Mutations in a nanobody modelled against the mRNA interferase HigB

A methionine lay in the middle of the target site, offering a flexible, nonpolar side chain on a helical surface otherwise rich in lysines and acidic residues. The target was the mRNA interferase HigB from Endozoicomonas, and the binder was a nanobody (VHH) of 118 residues. All structures and outcomes described here were computed, and none was measured in an assay.

Target sequence: MHIIAKKKFVEATQKHPRYADAIMETYQVLSKGSFTDTHVLQRIFKSLERFRYDKDAYIIDISGNHMRLIGIFYFKSQKVFIKHIVDHKEYDQIIKRCRKGGKL

Starting nanobody sequence: EVQLVESGGGLVQPGGSLRLSCAASDYTSSIVLMGWYRQAPGKGREFVAAIFDDGSTYYADSVKGRFTISRDNSKNTVYLQMNSLRAEDTAVYYCAAYVWSPKKGFYWGQGTQVTVSS

The predicted pose of the binder on its target:
Amino acid sequence: MHIIAKKKFVEATQKHPRYADAIMETYQVLSKGSFTDTHVLQRIFKSLERFRYDKDAYIIDISGNHMRLIGIFYFKSQKVFIKHIVDHKEYDQIIKRCRKGGKL
Amino acid sequence: EVQLVESGGGLVQPGGSLRLSCAASDYTSSIVLMGWYRQAPGKGREFVAAIFDDGSTYYADSVKGRFTISRDNSKNTVYLQMNSLRAEDTAVYYCAAYVWSPKKGFYWGQGTQVTVSS
Repeated sequence: MHIIAKKKFVEATQKHPRYADAIMETYQVLSKGSFTDTHVLQRIFKSLERFRYDKDAYIIDISGNHMRLIGIFYFKSQKVFIKHIVDHKEYDQIIKRCRKGGKL
Repeated sequence: EVQLVESGGGLVQPGGSLRLSCAASDYTSSIVLMGWYRQAPGKGREFVAAIFDDGSTYYADSVKGRFTISRDNSKNTVYLQMNSLRAEDTAVYYCAAYVWSPKKGFYWGQGTQVTVSS
């Protein structure tokens, strides 16, 4: 898929160097793969969940659930917009914001 | 297995320039990302610049407008052009690469010293 923006992965590896290998593995699998729908995507990313507060947003676990990727997936155009790559503390803050009607 | 060899470090006055090179020794590996990190004495390793296999580049805020990363895919070599050098740029500069195949992971060079001193 075409990844928008790749900088999110670079920033995440800086901020979370312990998980840098897993973050970049997720990048490469998404970048080089073609995923026609959520069922195909979930066969590769078993942890795939819908993000409750945005219809096209999905969550992928990275490094055994230590990190989470939140992205907006457009399967027809094979594009993914990376919104966040975060640890659980930051993820909880995002959830609290979205639950109150804030932006993703 | 990929081996990364840095060169081009040295002593330079403030405002000067240096060009670092990093050659990857394995032509069969799929290298997704190459870049530069630096470590000053008593500090953690910090990101400087990276370039993806599609040519996309990213820079730390502290070096934007002064440093330029580029690569020559025919030689598996990445370059860091460092201009307008400052004392705070003094560090050991490490080349890094993320390899997809055959053995996934980040690989690191041994480092090259850059010293900016008046």

Residues are numbered sequentially along each chain, without an antibody numbering scheme. In the starting model, the target's methionine, M24, was met by the binder's L33 in CDR1 and by Y98 and F106 in CDR3. The binder's D53, D54 and K104 formed salt bridges with the target's K32, K6 and E25, respectively. A script chose the mutations, and each round applied them to the running best, initially the starting design.

In round 1, the predicted effect of Y58K on binding, judged against the running best, was a large reduction. The CDR2 tyrosine had rested against the target's K6 and K7, and the variant could not be placed reliably. Lysine removed a broad ring and put a positive charge beside two others, so both lost packing and repulsion were plausible causes.

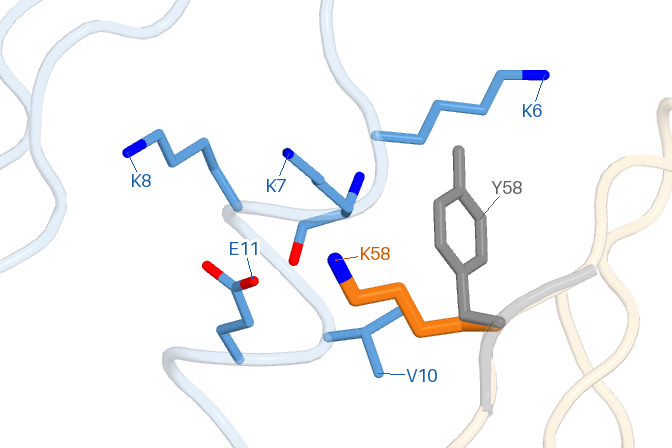
Y58K laid onto the earlier design's pose near the target's K6, K7, K8, V10 and E11, with the old side chain gray, the new one orange and target residues blue. The close-ups each come from a single predicted structure, whose polar contacts are dashed; a bond that most other predictions lack is treated as absent in the text.

Round 2 combined L33R and F106L, which in predicted binding were a long step backward. The binder's L33 had touched the target's M24, while F106 had covered A20 and M24 and made a backbone hydrogen bond to D21. No dependable complex emerged. A charge and a smaller side chain may each have disturbed the nonpolar cover over the methionine, but their effects could not be separated.

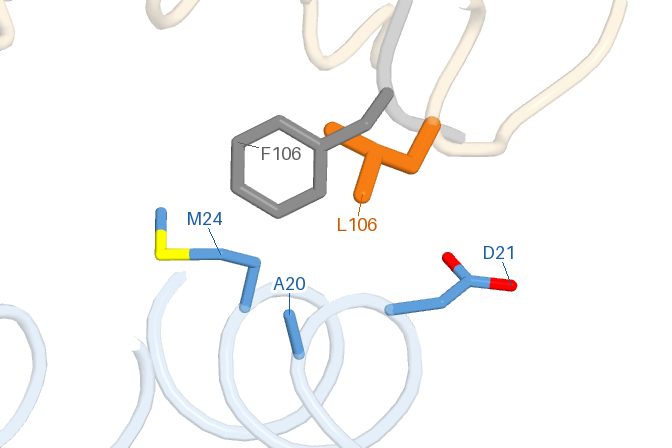
F106L with the target's A20, D21 and M24.

The binder of round 3, carrying F106W alone, was predicted to underperform the running best. Its position on the target was uncertain, so no new contacts could be compared with those of the phenylalanine at the target's A20, D21 and M24. The larger ring was apparently not accommodated in this sequence background.

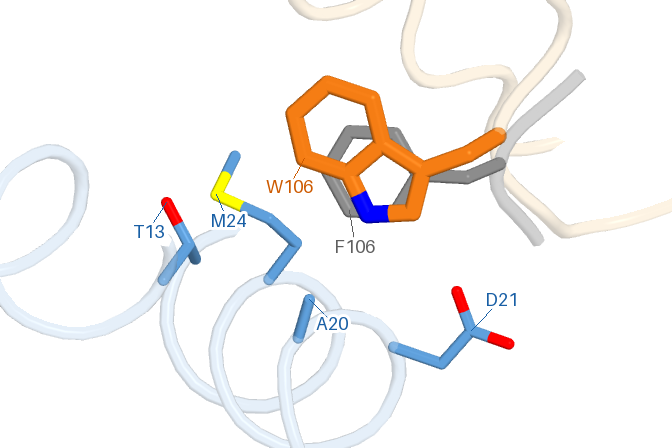
F106W with the target's T13, A20, D21 and M24.

In round 4, the computed effect of L33W was a sharp reduction in binding. The leucine's contact with the target's M24 gave way to a model with no settled arrangement of the two proteins. Tryptophan kept the position hydrophobic, which suggested that its double ring was too bulky for the available space.

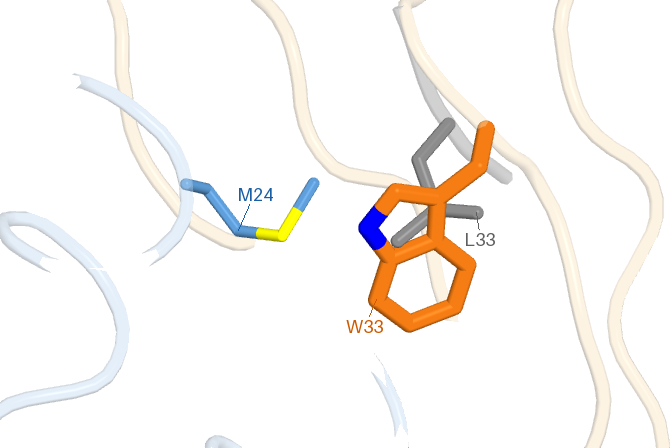
L33W with the target's M24.

Round 5 paired F52W with Y98W, and in terms of predicted binding the pair was an improvement. In CDR2, W52 retained the phenylalanine's contacts with the target's K6, V10 and Y27. In CDR3, where Y98 had reached only the target's M24, W98 also lay against E25 and Q28 and formed a hydrogen bond to D21. Tryptophan offers both a wide face and a ring NH, a plausible match for a methionine bordered by acids, although neither mutation was tested alone.

Elsewhere, the binder's Y58 left the target's K6 and gained packing and a hydrogen bond at E11. The binder's K104 added packing against the target's E25, and V32 lost touch with the target's Q28. Both mutations were carried forward.

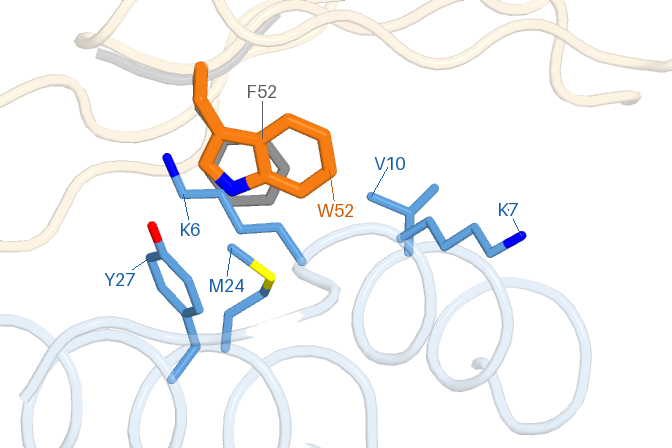
F52W with the target's K6, K7, V10, M24 and Y27.

With D54Q and W100F, the binder of round 6 was predicted to fall far short of the running best. D54 had paired with the target's K6, and W100 in CDR3 had lain against the target's E25 and Q28. The variant yielded no trustworthy binding geometry. Removal of the negative charge, shrinkage of the ring or both could have been responsible.

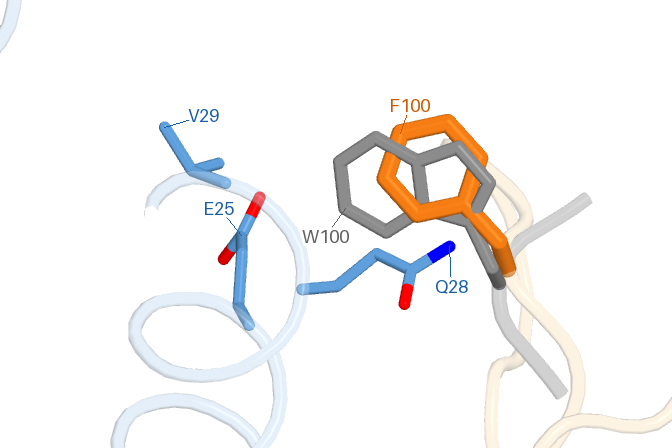
W100F laid onto the earlier design's pose near the target's E25, Q28 and V29.

In round 7, the joint effect of Y59D and F106W on modelled binding was an improvement. Position 59, in CDR2, made no lasting target contact as either residue. W106 kept the phenylalanine's contacts with the target's A20 and M24 and extended to T13, consistent with a larger ring covering more of the helical surface. Because F106W had done worse in round 3, any benefit from it seemed to depend on Y59D, on the tryptophans at 52 and 98, or on both. This variant became the running best.

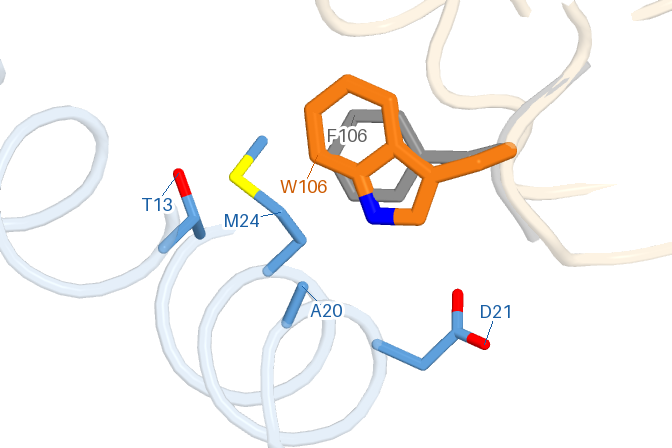
F106W with the target's T13, A20, D21 and M24.

Round 8 introduced D54Y and Y58R, a major step backward in predicted binding. The binder's D54 had bridged to the target's K6, while Y58 had lain against the target's K7 and V10 and hydrogen bonded to E11. The new complex was too uncertain to interpret. Removing an acid and adding a base probably suited the lysine-rich patch poorly, in line with round 1.

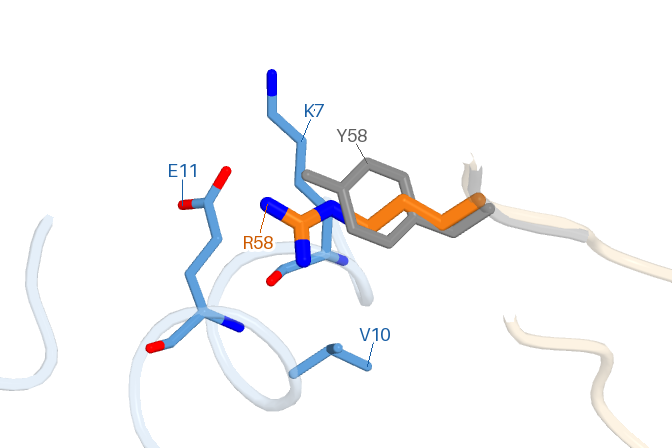
Y58R laid onto the earlier design's pose near the target's K7, V10 and E11.

The round 9 binder, carrying L33N and D54E, was expected to bind much less well than the running best, and it could not be positioned with confidence. Asparagine put a polar amide where leucine had met the target's M24. Glutamate preserved the charge that had paired with the target's K6 but lengthened its reach. The lost hydrophobic contact was a plausible cause, though a need for the shorter acid was not excluded.

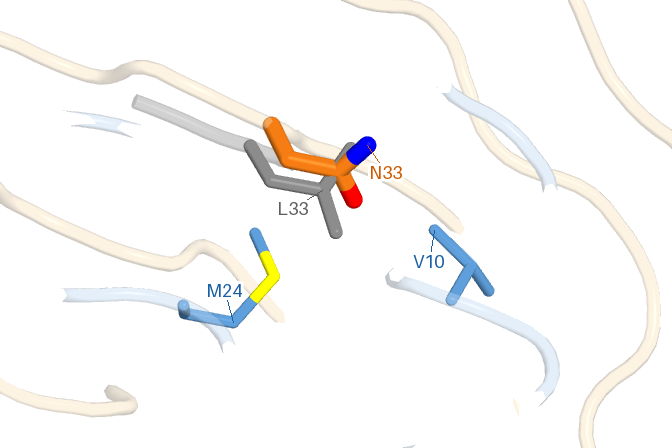
L33N with the target's V10 and M24.

In round 10, the predicted effect of V32L with W98Y was a steep reduction. V32 in CDR1 had touched the target's Y27, and W98 had spanned the target's M24 and E25 with a hydrogen bond to D21. No reliable pose was obtained. The result was consistent with a contribution from tryptophan at 98, but crowding by the longer leucine could also have explained it.

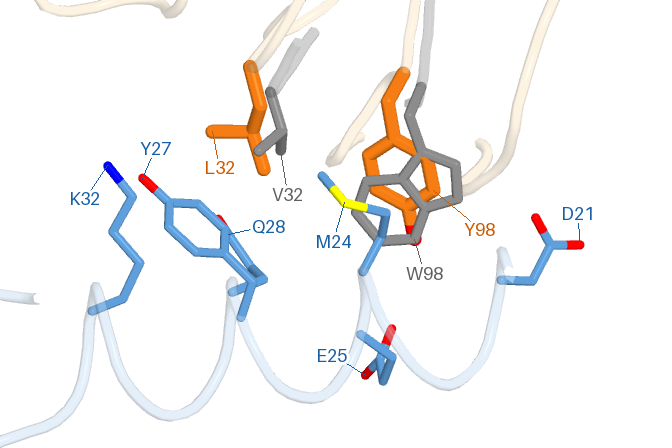
W98Y and V32L with the target's D21, M24, E25, Y27, Q28 and K32.

Round 11 tested W52Y and S56Y, which in computed binding were a large step backward. In the running best, W52 touched the target's K6, V10, M24 and Y27, and S56 hydrogen bonded to that same lysine. The variant's placement remained unresolved. Two tyrosines close together in CDR2 may have crowded the lysine or brought a hydroxyl into nonpolar surroundings.

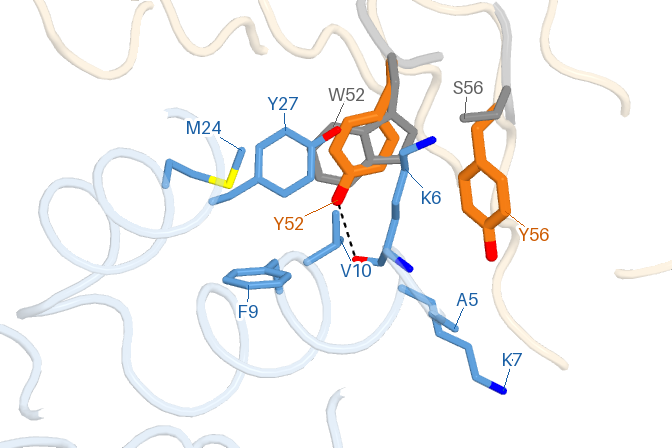
W52Y and S56Y with the target's A5, K6, K7, F9, V10, M24 and Y27.

Bearing D54K and Y58F, the binder of round 12 greatly underperformed the running best in the prediction. K54 lost the salt bridge to the target's K6 and found no stable partner. F58 still lay against the target's K7, V10 and E11 but lacked the hydroxyl that had bonded to E11. The binder's D53 also lost its bridge to the target's K32, and framework residues R45 and F47 lost backbone hydrogen bonds to the target's Q14. Charge reversal beside a lysine seemed the likelier cause, although it was not isolated.

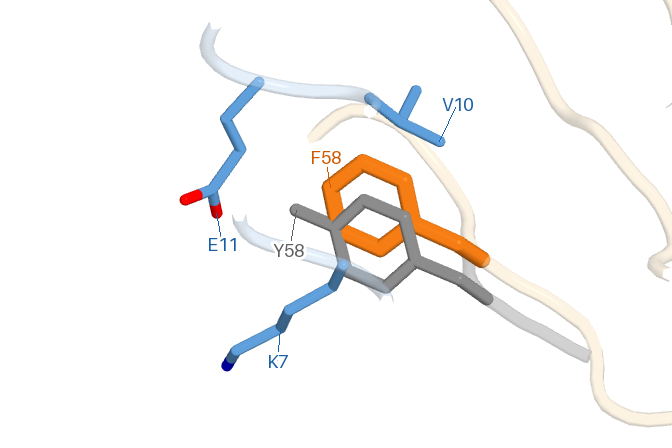
Y58F with the target's K7, V10 and E11.

In round 13, the modelled effect of S29F on binding was a large reduction. Neither serine nor phenylalanine at this CDR1 position made a persistent contact with the target, and the contacts did not explain the result.

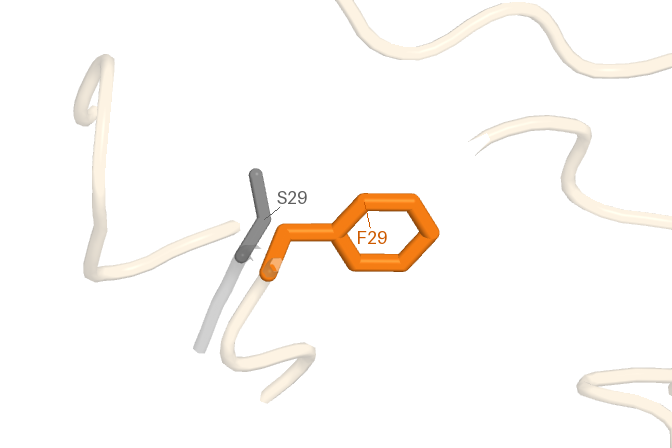
S29F, with no target residue close enough to be drawn.

Round 14 brought S56L and Y58L, together a step backward in predicted binding. L56 exchanged a hydrogen bond to the target's K6 for nonpolar contact, and L58 kept the target's K7 and V10 but gave up the bond to E11. The binder's W106 gained a backbone hydrogen bond to the target's D21, while R45 lost its bond to the target's Q14. Packing alone apparently did not replace the two hydroxyl groups.

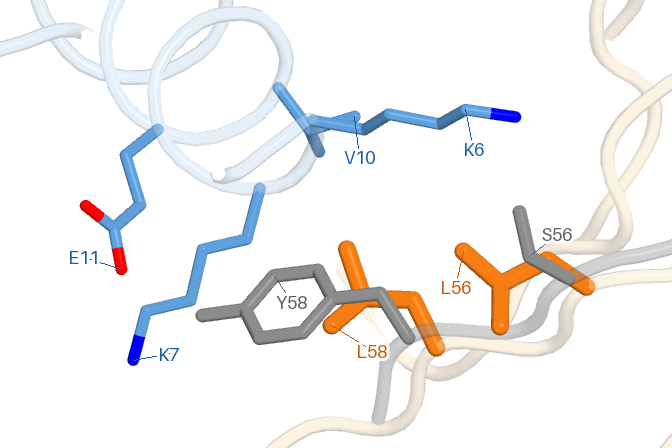
Y58L and S56L with the target's K6, K7, V10 and E11.

The binder of round 15, carrying W52L, roughly matched the running best in predicted binding and did not replace it. Leucine retained the target's K6 and Y27 but no longer reached V10 or M24. The binder's S56 and Y58 lost their hydrogen bonds, while F47 gained contact with the target's Q14 and Y58 with the target's K6. Position 52 thus appeared to tolerate a smaller hydrophobic residue, perhaps because its neighbours compensated.

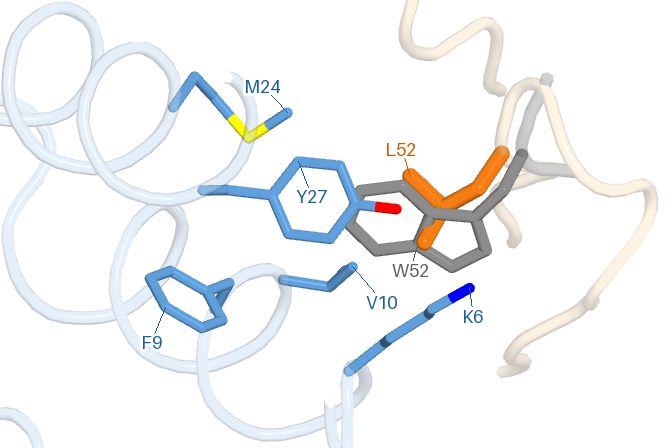
W52L with the target's K6, F9, V10, M24 and Y27.

In round 16, the predicted effect of G105H was a severe reduction in binding. The CDR3 glycine had only grazed the target's D21, whereas histidine pressed against D21 and E25, and the binder's W106 gained a hydrogen bond to D21. However, the binder's K104 lost its packing against the target's E25, and R45 and F47 lost their backbone bonds to the target's Q14. The added side chain may have displaced the loop and shifted the binder.

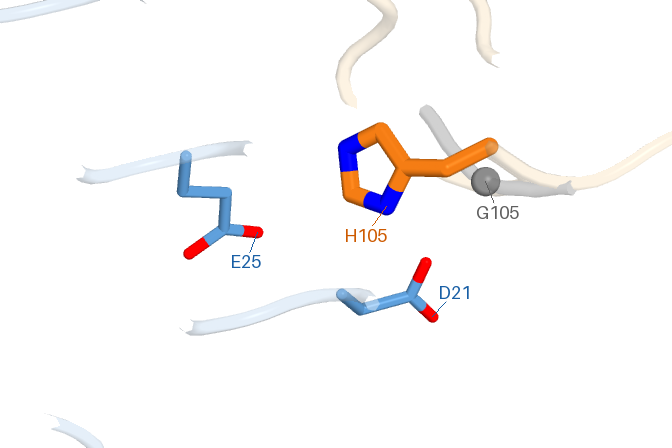
G105H with the target's D21 and E25.

Round 17 combined L33F and G105S, a substantial step backward in computed binding. F33 touched the target's M24 as leucine had, and S105, like glycine, only brushed the target's D21. The binder's W106 again gained a hydrogen bond to D21, but K104 lost both its packing and its salt bridge with the target's E25. As in round 16, replacing the glycine coincided with disruption of the adjacent lysine.

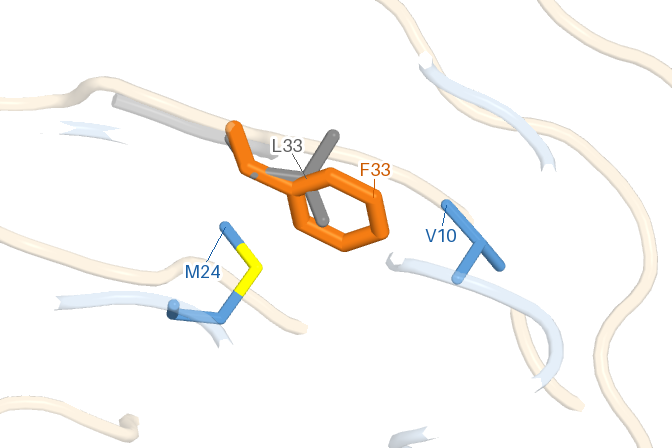
L33F with the target's V10 and M24.

Carrying L33F alone, the binder of round 18 was predicted to outperform the running best, and the mutation was kept. Phenylalanine retained the target's M24 and also reached V10. A single ring appeared to span these two nonpolar residues without the bulk of the tryptophan tried on the starting design. The comparison also implicated G105S in the loss seen in round 17.

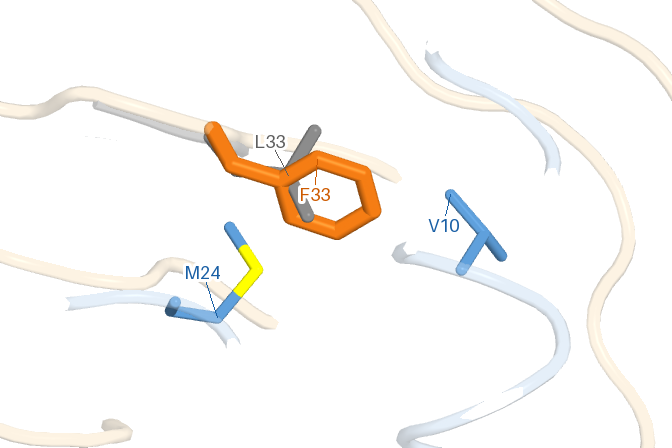
L33F with the target's V10 and M24.

The round 18 design was the best overall. It differed from the start by L33F, F52W, Y59D, Y98W and F106W, had a confidently modelled interface, and was predicted to bind far better than the starting nanobody.

Final nanobody sequence: EVQLVESGGGLVQPGGSLRLSCAASDYTSSIVFMGWYRQAPGKGREFVAAIWDDGSTYDADSVKGRFTISRDNSKNTVYLQMNSLRAEDTAVYYCAAWVWSPKKGWYWGQGTQVTVSS

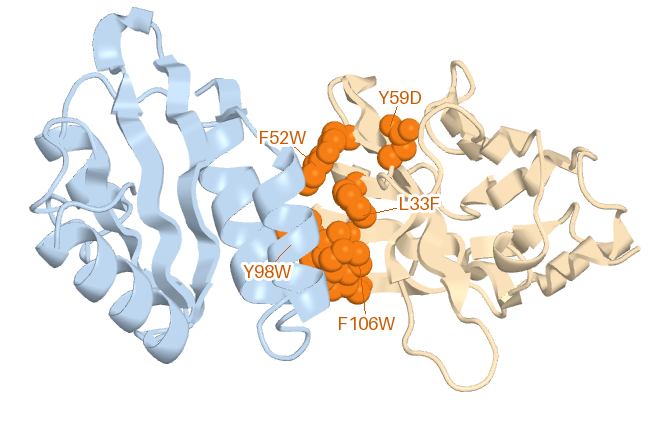
The whole final complex, with the target pale blue, the binder pale orange and the side chains that differ from the start as orange spheres.

Taken together, the predictions favored aromatic cover over the target's M24 and V10. The binder's F33, W52, W98 and W106 all met the methionine, with W98 also bonding to the target's D21 and W106 reaching T13 and A20. Size mattered differently by position: 33 favored phenylalanine over leucine and tryptophan, 52 tolerated leucine, and tryptophan at 106 was favored only alongside other changes. The binder's V32, F47 and W100 extended the cover to the target's Y27, V10 and Q28, respectively.

Around this core, the predictions favored complementary charges and hydroxyl groups: D53 facing the target's K32, D54 and S56 facing its K6, K104 facing its E25, and tyrosine at 58 beside its K7 and V10. They disfavored positive charge at 54 or 58, polar or charged residues at 33, replacement of G105 and phenylalanine at 29, although the evidence at 54 and for polar residues at 33 came only from paired mutations.